# Nanobody substitutions against a halobacterial helix-turn-helix protein

The target is a helix-turn-helix domain-containing protein from Halobacteria, possibly just one domain of it.

Target sequence: MVEIYEQEEASIDETDIQFAIDQGRGVKTEFYPTIPEDPKKLAITACALANNGGGQILLGVDRSGNKIGVDDSAIEEKAKEVLNQNLKRRLDRKYVSSTVEIGDSNIVLLMIDRYKKYPLTADGRFYIRHQDEDHLLNPHEVWELMNTSIGAMDSGEE

Starting nanobody, numbered sequentially along the chain: QVQLVESGGGLVQTGDSLRLSCAASGRLSNTYMMGWFRQAPGKERELVAAIRWSDGSTYYADFAKGRFTISRDNAKNMLYLRMSSLKPEDTAVYYCAANILFTDDVDASDFRYWGQGTQVTVSS

Structure prediction before any mutation:
């Protein structure tokens, strides 16, 4: 028997989406029916999640957790463009996106990893996920965030 | 779609060491956390150790600290548990588990993917 060492991308399916929905909107999870009309809102959420240890965003899920779906032909790539254009630092390699088919529609999952070196900004401001909201930090809170992030820099490569 | 297969279990004597392996199908780069759980007869499944795949941070149950070491080999898609100074109370079925979503805790309820388990029996 030949021993085979294969490398495949881990796939995400409907049960993973339901698992995220069951956790609900909160410190690690946000839902959007689709990309917001003001795209900065999506970038602010990604920033807030990244500044609080990482998390996920579901596109195609309403505020109550109902799967309403999105058009998969453009939405995942549009979300990536929004994140890249609206954040001070690029998120490539710091997030994973997937489109999952559910029935006749799609849900997009954005998994936002934490930043290890410095906290992220959106539109020049610092946000942190607090309960189910993206909290804009005041100067004292920014100071606290910076001290925590500097203390955590050794967990990976920087 | 993640499939996990454990190996390396068996019968050993008190004081022995044993290395468990978990082979994962697919690349684990978007997996948030992997871990080892164990379940003794008549007991609930309990955490042994976990490792965050992105940065290698590790978490250990109190009974495992100083005796067990979790590690990974990204090139081979392998997760390992080295167990030393084994005791009869370590007798259990050991499960490999994975979670792709960000969570605050490392409870069994936070892990979506599970292997079939491998038996470890420690005799006196």
């Amino acid at each position: 028997m030949v021993e085979i060492y294969e490398q495949e991308e881990a796939s995400i399916d409907e049960t993973d989406i339901q698992f995220a929905i069951d956790q609900g909107r909160g410190v690690k999870t946000e839902f959007y029916p689709t990309i917001p009309e003001d795209p900065k809102k999506l970038a602010i959420t990604a920033c807030a999640l990244a500044n609080n240890g990482g998390g996920q965003i579901l596109l195609g899920v309403d505020r109550s957790g109902n799967k309403i779906g999105v058009d998969d032909s453009a939405i995942e790539e549009k979300a990536k463009e929004v994140l890249n254009q609206n954040l001070k630092r690029r998120l490539d390699r710091k997030y994973v996106s997937s489109t999952v088919e559910i029935g006749d529609s799609n849900i997009v999952l954005l998994m936002i990893d934490r930043y290890k070196k410095y906290p992220l900004t959106a539109d020049g401001r610092f946000y942190i996920r607090h309960q189910d909201e993206d909290h804009l930090l005041n100067p004292h809170e920014v100071w606290e965030l910076m001290n925590t992030s500097i203390g955590a820099m050794d967990s990976g490569e920087e | 779609q993640v499939q996990l297969v454990e190996s390396g279990g068996g019968l050993v004597q008190t004081g022995d060491s044993l290395r468990l392996s978990c082979a994962a199908s697919g690349r684990l780069s978007n997996t948030y956390m992997m871990g080892w759980f164990r379940q003794a007869p008549g007991k609930e499944r309990e955490l042994v150790a976990a490792i965050r795949w992105s940065d290698g941070s590790t978490y250990y149950a109190d009974f495992a600290k100083g005796r067990f070491t979790i590690s990974r080999d990204n090139a081979k898609n392998m997760l390992y548990l080295r167990m030393s100074s084994l005791k009869p109370e370590d007798t259990a079925v050991y499960y490999c588990a994975a979670n792709i979503l960000f969570t605050d805790d490392v409870d069994a309820s936070d892990f979506r993917y599970w292997g079939q388990g491998t038996q470890v029996t420690v005799s006196s």

All structures and binding effects here are computational predictions, not experimental measurements.

## Design 1: D55Y and Y113N

Which way does predicted binding move with D55Y in CDR2 and Y113N in CDR3?

Result: Downward. The binder trades an acid for an aromatic ring in one loop and gives up a ring in the other. Neither this design nor the starting baseline docks reliably, so contacts cannot explain the drop.

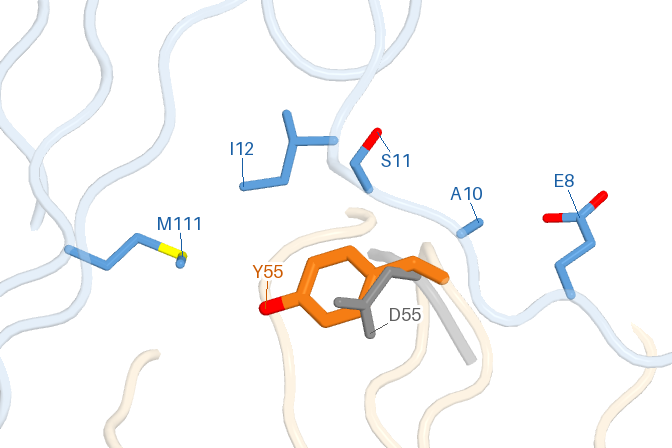
D55Y near target Glu8, Ile12 and Met111, with the old binder laid onto the new pose (old side chain gray, new orange, target residues blue). These views use one predicted model apiece and draw its polar contacts as dashes; some don't hold up in repeat predictions, and the text doesn't count them.

## Design 2: D55E and F111Y

Do D55E in CDR2 and F111Y in CDR3 make modelled binding tighter, looser or the same?

Result: Looser. Both substitutions are conservative, lengthening an acid and adding a hydroxyl to a ring. The binder still finds no dependable position, leaving the cause unclear.

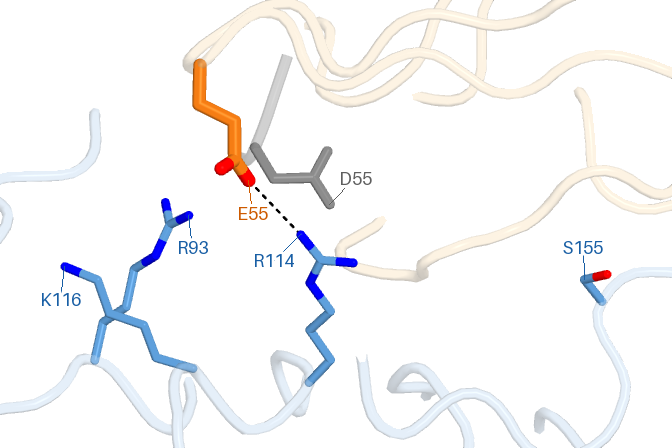
D55E with target Arg93, Arg114 and Lys116.

## Design 3: G56D and N99V

With G56D in CDR2 and N99V in CDR3, should we expect better or worse binding than the baseline?

Result: Far better, and a credible pose emerges. Binder Val99 rests against Phe19 on a target helix, while binder Asp56 makes no lasting contact. Nonpolar valine plausibly suits that aromatic ring better than polar asparagine, but neither substitution is tested alone. Both are carried into the new baseline.

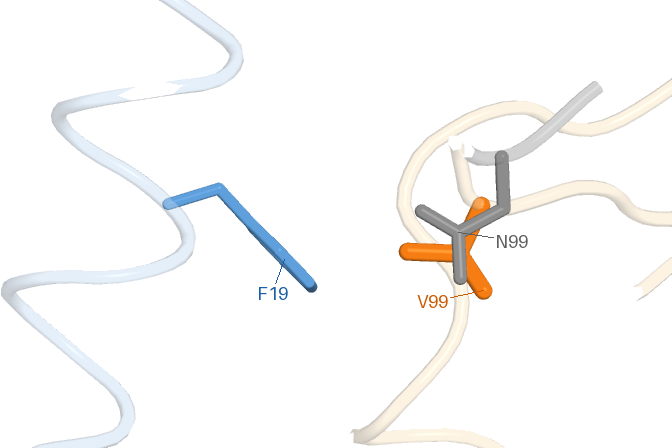
N99V with target Phe19.

## Design 4: N30R and D105A

Is the predicted effect of N30R in CDR1 and D105A in CDR3 enhancing, neutral or detrimental?

Result: Strongly detrimental. Binder Asn30 lies against target Glu9 and Val96, whereas the longer arginine finds no steady partner. Binder Arg52 also loses its hydrogen bond to the target's Gly53 backbone, its salt bridge with Asp113 and its contact with Arg114. Binder position 105 has no stable contact before or after, so any role it plays may be indirect.

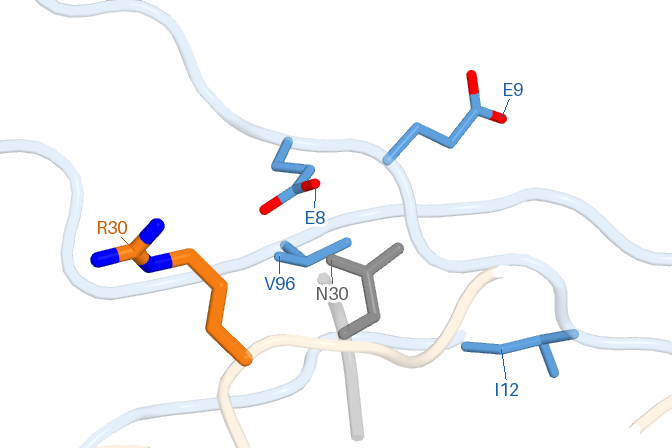
N30R with target Glu8, Glu9, Ile12 and Val96.

## Design 5: N30R and R112Q

In which direction do N30R in CDR1 and R112Q in CDR3 move computed binding?

Result: It stays about flat. Binder Arg30 keeps target Val96 but not Glu9, and binder Arg52 again loses its contacts. Binder Gln112 still touches target Phe19 and bonds to the Thr15 backbone, but gives up arginine's other Thr15 contacts and, being uncharged, the Asp16 salt bridge.

Binder Arg27 now pairs with target Asp16 and bonds to the Ser11 backbone, which may compensate. The baseline is unchanged.

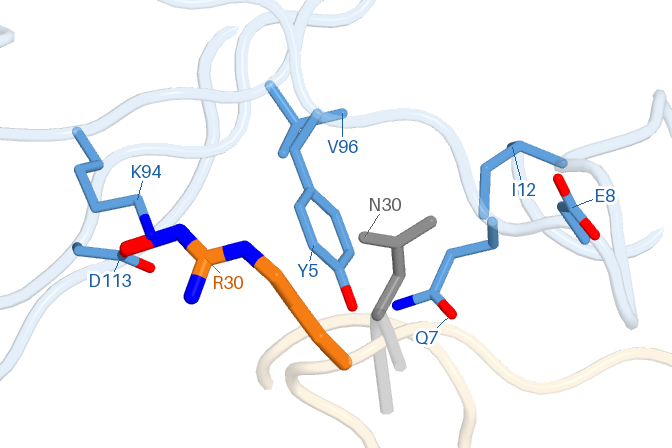
N30R with target Glu8, Ile12, Val96 and Asp113.

## Design 6: V106L and F111Y

What is the predicted verdict on V106L and F111Y, both in CDR3: tighter, looser or the same?

Result: Much looser, with no reliable pose. In the baseline, binder Val106 has no consistent contact and Phe111 only grazes target Phe19. Those contacts explain little; the larger side chains may disturb the loop's own shape.

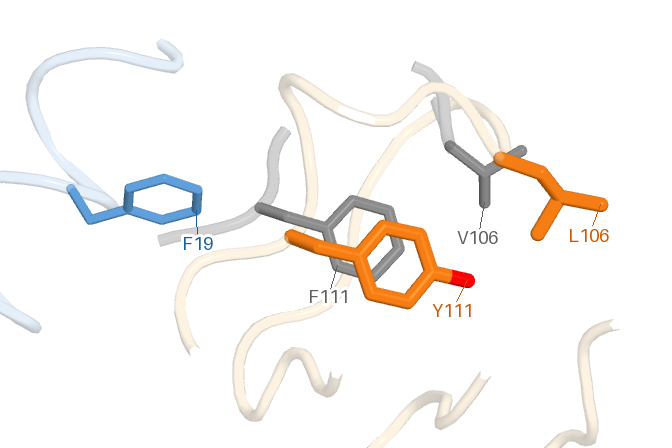
F111Y and V106L with target Phe19.

## Design 7: N30R and F111Y

Is a binder with N30R in CDR1 and F111Y in CDR3 expected to bind better or worse?

Result: Far worse. Binder Tyr111 brushes target Phe19 just as phenylalanine does. Binder Arg30 keeps target Val96 but loses Glu9, and binder Arg52 lets go. Design 5 tolerates those same losses, so suspicion falls on the added hydroxyl, though this is not proof.

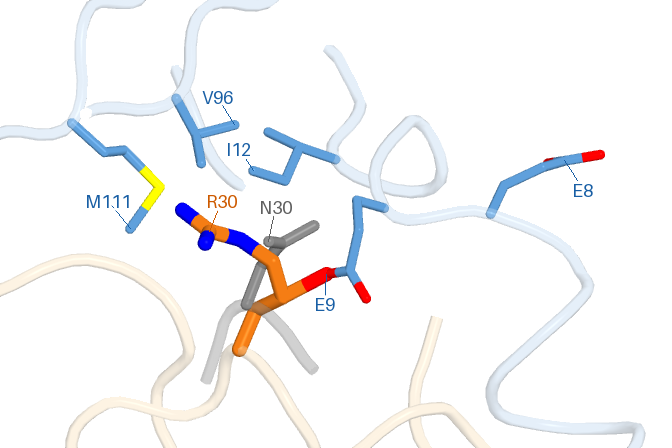
N30R with target Glu9, Ile12, Val96 and Met111.

## Design 8: S57D and F111Y

How would you classify the effect of S57D in CDR2 and F111Y in CDR3 on modelled affinity?

Result: Strongly detrimental. Baseline Ser57 hydrogen-bonds to target Arg114, so an acid might seem a natural partner, yet the docking becomes uncertain. All the F111Y designs so far fare worse, which makes it hard to blame the aspartate.

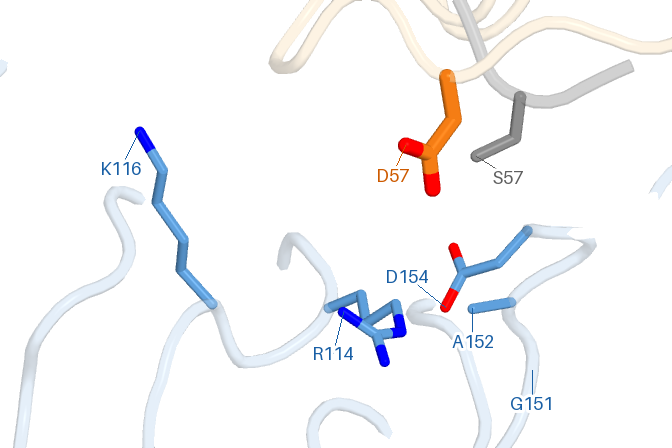
S57D with target Arg114, Lys116 and Asp154.

## Design 9: L101G and D110N

Where does predicted binding go with L101G and D110N, both in CDR3?

Result: Down. Binder Leu101 nestles among target Asp16, Ile17, Ala20, Leu109 and Met111, a mostly nonpolar patch. Glycine, with no side chain, only skims Met111. Binder position 110 grazes target Phe19 and Gln23 either way, so the emptied patch is the likelier cause.

The pose also shifts. Binder Thr31 reaches target Val96 and Met111, and binder Ile100 reaches Met111. Meanwhile, binder Val99, Phe102 and Arg52 lose contacts with target Phe19, Lys28 and Gly53, respectively.

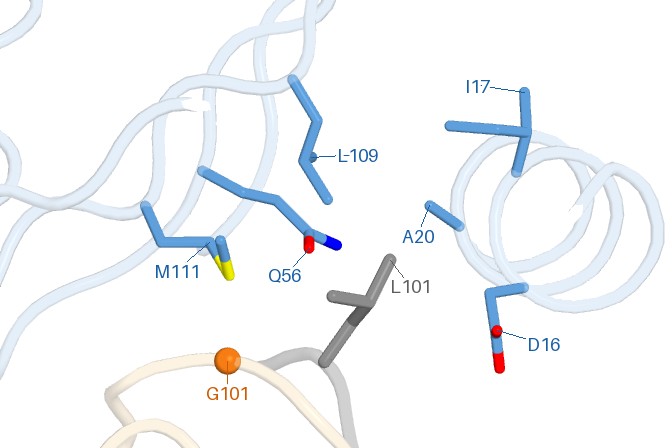
L101G with target Asp16, Ile17, Ala20, Leu109 and Met111.

## Design 10: N30R and T31I

Tighter, looser or the same: what is the prediction for N30R and T31I in CDR1?

Result: Tighter. Binder position 30 moves from target Glu9 and Val96 to Ile12, a nonpolar partner that could suit arginine's hydrocarbon stem. Binder Arg27 gains contact with target Ser11. Binder Arg52 loses its contacts here too, so they appear dispensable.

Neither threonine nor isoleucine at binder position 31 steadily touches the target. Since N30R gives no gain in its other pairings, Ile31 may help by shaping the loop. Both substitutions join the baseline.

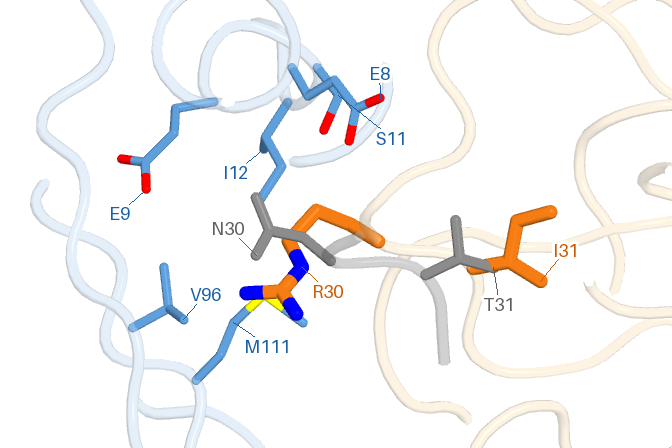
N30R and T31I with target Glu9, Ser11, Ile12 and Val96.

## Design 11: S57H and L101E

Do S57H in CDR2 and L101E in CDR3 improve or worsen expected binding?

Result: They worsen it greatly, and no convincing pose remains. Binder Ser57 has no lasting contact in this baseline, but Leu101 touches target Ile12, Asp16, Ile17, Leu109 and Met111. Burying glutamate among nonpolar groups and beside another acid is probably costly.

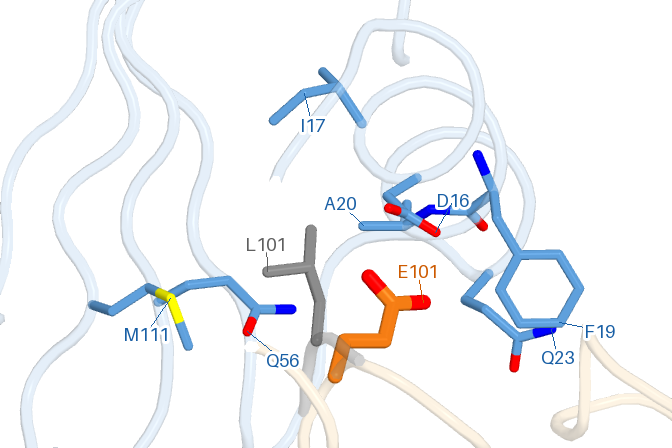
L101E laid onto the earlier design's pose, with target Asp16, Ile17, Ala20 and Met111.

## Design 12: R30Q and T58R

Are R30Q in CDR1 and T58R in CDR2 enhancing, neutral or detrimental to computed affinity?

Result: Strongly detrimental. Binder Arg30 leans on target Ile12, while the shorter, neutral glutamine only brushes Glu8, Ile12, Val96 and Met111. Binder position 58 has no steady partner either way. Looser packing may contribute, but the contacts do not account for so large a drop.

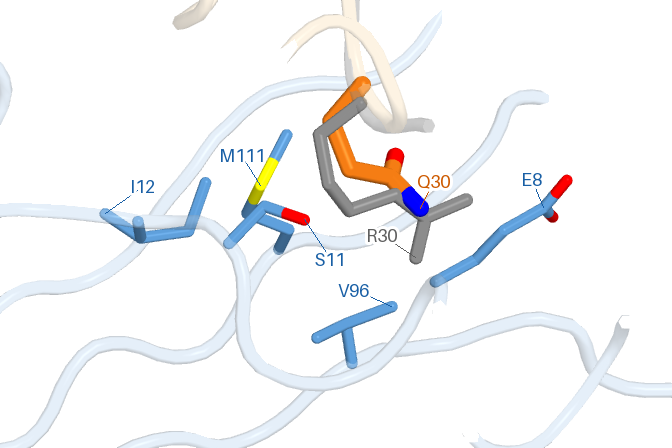
R30Q with target Glu8, Ile12, Val96 and Met111.

## Design 13: S57V and S109R

Which way do S57V in CDR2 and S109R in CDR3 shift modelled binding?

Result: Neither way; it is about level. Binder position 57 still makes no regular contact. The backbone hydrogen bond from binder Ser109 to target Gln23 is lost, and arginine only grazes Phe19 and Gln23. Binder Arg30 gains contact with target Met111, perhaps offsetting that loss. The baseline stands.

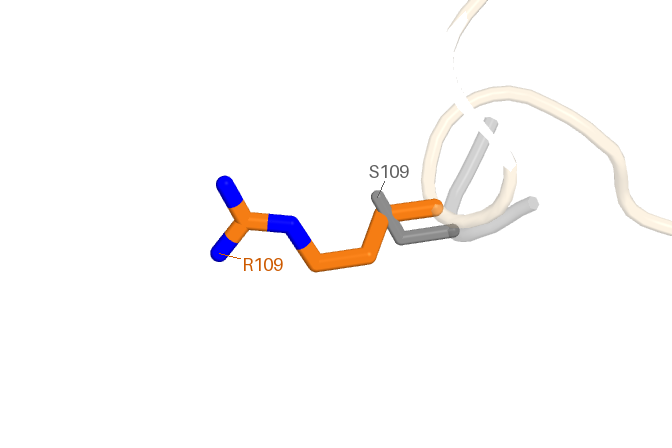
S109R, with no target residue close enough to be drawn.

## Design 14: L101R and F102L

Do L101R and F102L in CDR3 leave predicted binding tighter, looser or unchanged?

Result: Much looser, without a trustworthy pose. Arginine brings charge to the nonpolar patch that binder Leu101 fills. Binder Phe102 lies across target Lys28, Gly54, Gly55, Gln56 and Met111, and its backbone bonds to Gln56. A flat ring probably covers those glycines better than branched leucine, but either substitution could cause the drop.

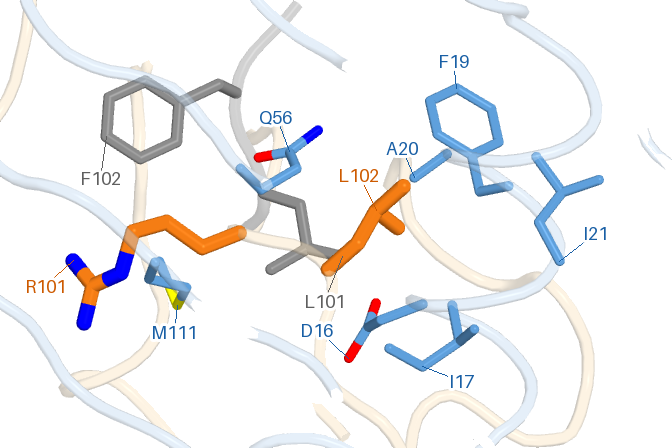
F102L and L101R laid onto the earlier design's pose, with target Asp16, Ile17, Gln56 and Met111.

## Design 15: R112K and Y113R

Should the variant with R112K and Y113R in CDR3 be expected to bind better or worse?

Result: Far worse, and its placement becomes unreliable. Binder Arg112 hydrogen-bonds to target Thr15 and touches Phe19, while binder Tyr113 both bonds to and rests on target Asp16. Extra positive charge near that acid is evidently not enough. An earlier baseline tolerates glutamine at 112 in Design 5, so losing the tyrosine may matter more.

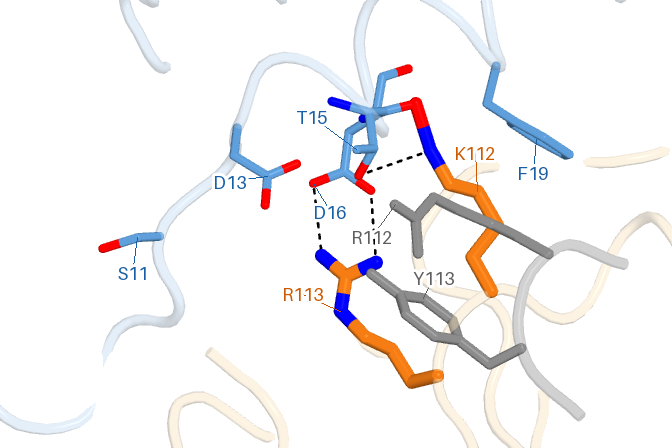
R112K and Y113R with target Thr15, Asp16 and Phe19.

## Design 16: R30E and I100H

Which class fits the predicted effect of R30E in CDR1 and I100H in CDR3: enhancing, neutral or detrimental?

Result: Strongly detrimental, with no settled pose. In the baseline, binder Arg30 touches target Ile12 and binder Ile100 touches target Asp16. Glutamate may be repelled by the target's acidic N-terminal stretch, and histidine may fit poorly in isoleucine's place. The effects cannot be separated.

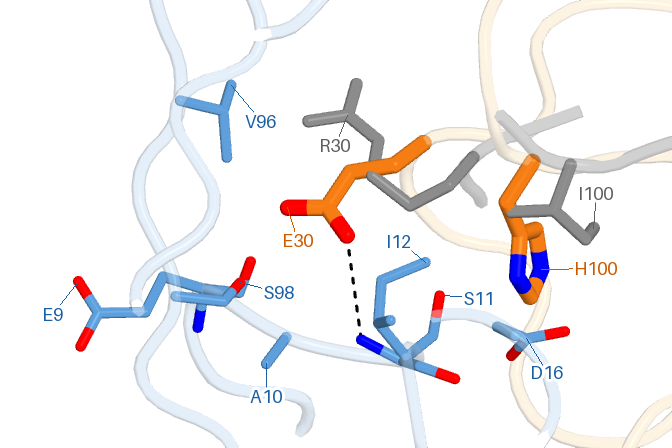
R30E and I100H with target Glu9, Ile12, Asp16 and Val96.

## Design 17: L101E and Y113H

In which direction does computed binding move with L101E and Y113H in CDR3?

Result: Sharply downward, and the docking is again uncertain. As in Design 11, glutamate replaces binder Leu101 at a mostly nonpolar patch. The shorter histidine may also miss the bond from binder Tyr113 to target Asp16, though L101E could explain the drop by itself.

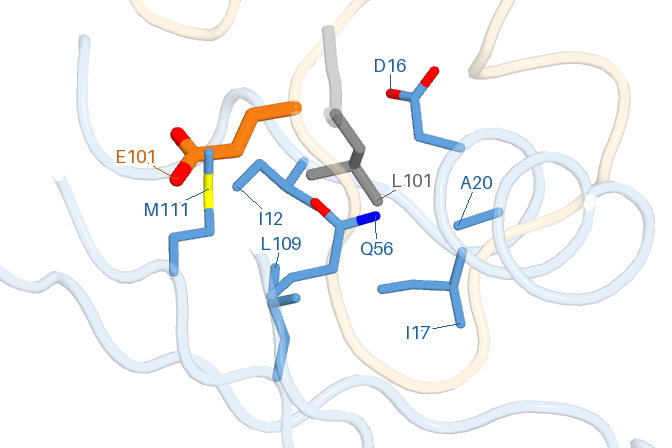
L101E laid onto the earlier design's pose, with target Ile12, Asp16, Ile17, Leu109 and Met111.

## The best design

Design 10 is the best overall, carrying N30R, T31I, G56D and N99V. It has a confidently modelled interface and is predicted to bind far better than the start.

Final sequence: QVQLVESGGGLVQTGDSLRLSCAASGRLSRIYMMGWFRQAPGKERELVAAIRWSDDSTYYADFAKGRFTISRDNAKNMLYLRMSSLKPEDTAVYYCAAVILFTDDVDASDFRYWGQGTQVTVSS

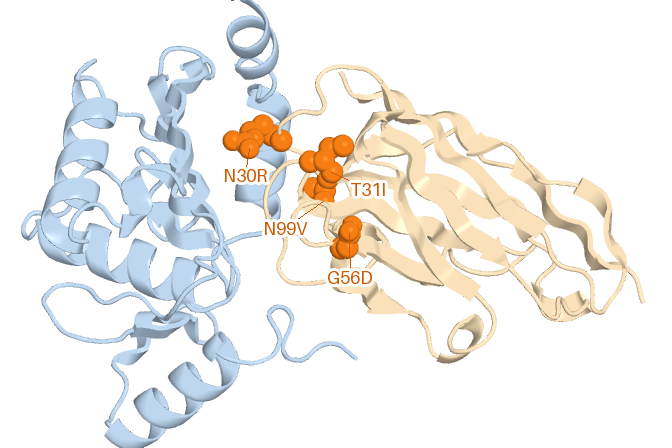
The whole final complex, with the target pale blue, the binder pale orange and side chains that differ from the start as orange spheres.

## What this target wants from a binder

The predictions favor an interface built mainly on CDR3. Its core is nonpolar: binder Val99 on target Phe19, Ile100 on Asp16, Leu101 among Ile12, Ile17, Leu109 and Met111, and the Phe102 ring across Gly54 to Gln56.

Hydrogen bonds surround that core, from binder Asp104 to the target's Val27 and Lys28 backbone, Arg112 to Thr15, and Tyr113 to Asp16. In CDR1, the favored combination is a long arginine at 30, resting on target Ile12, with isoleucine at 31. CDR2 makes no steady contact in the final model.

The predictions disfavor charge or glycine at binder position 101, tyrosine at 111, replacing Tyr113, and exchanging Arg30 for glutamine or glutamate. Because every substitution comes paired with another, each of these preferences remains an inference.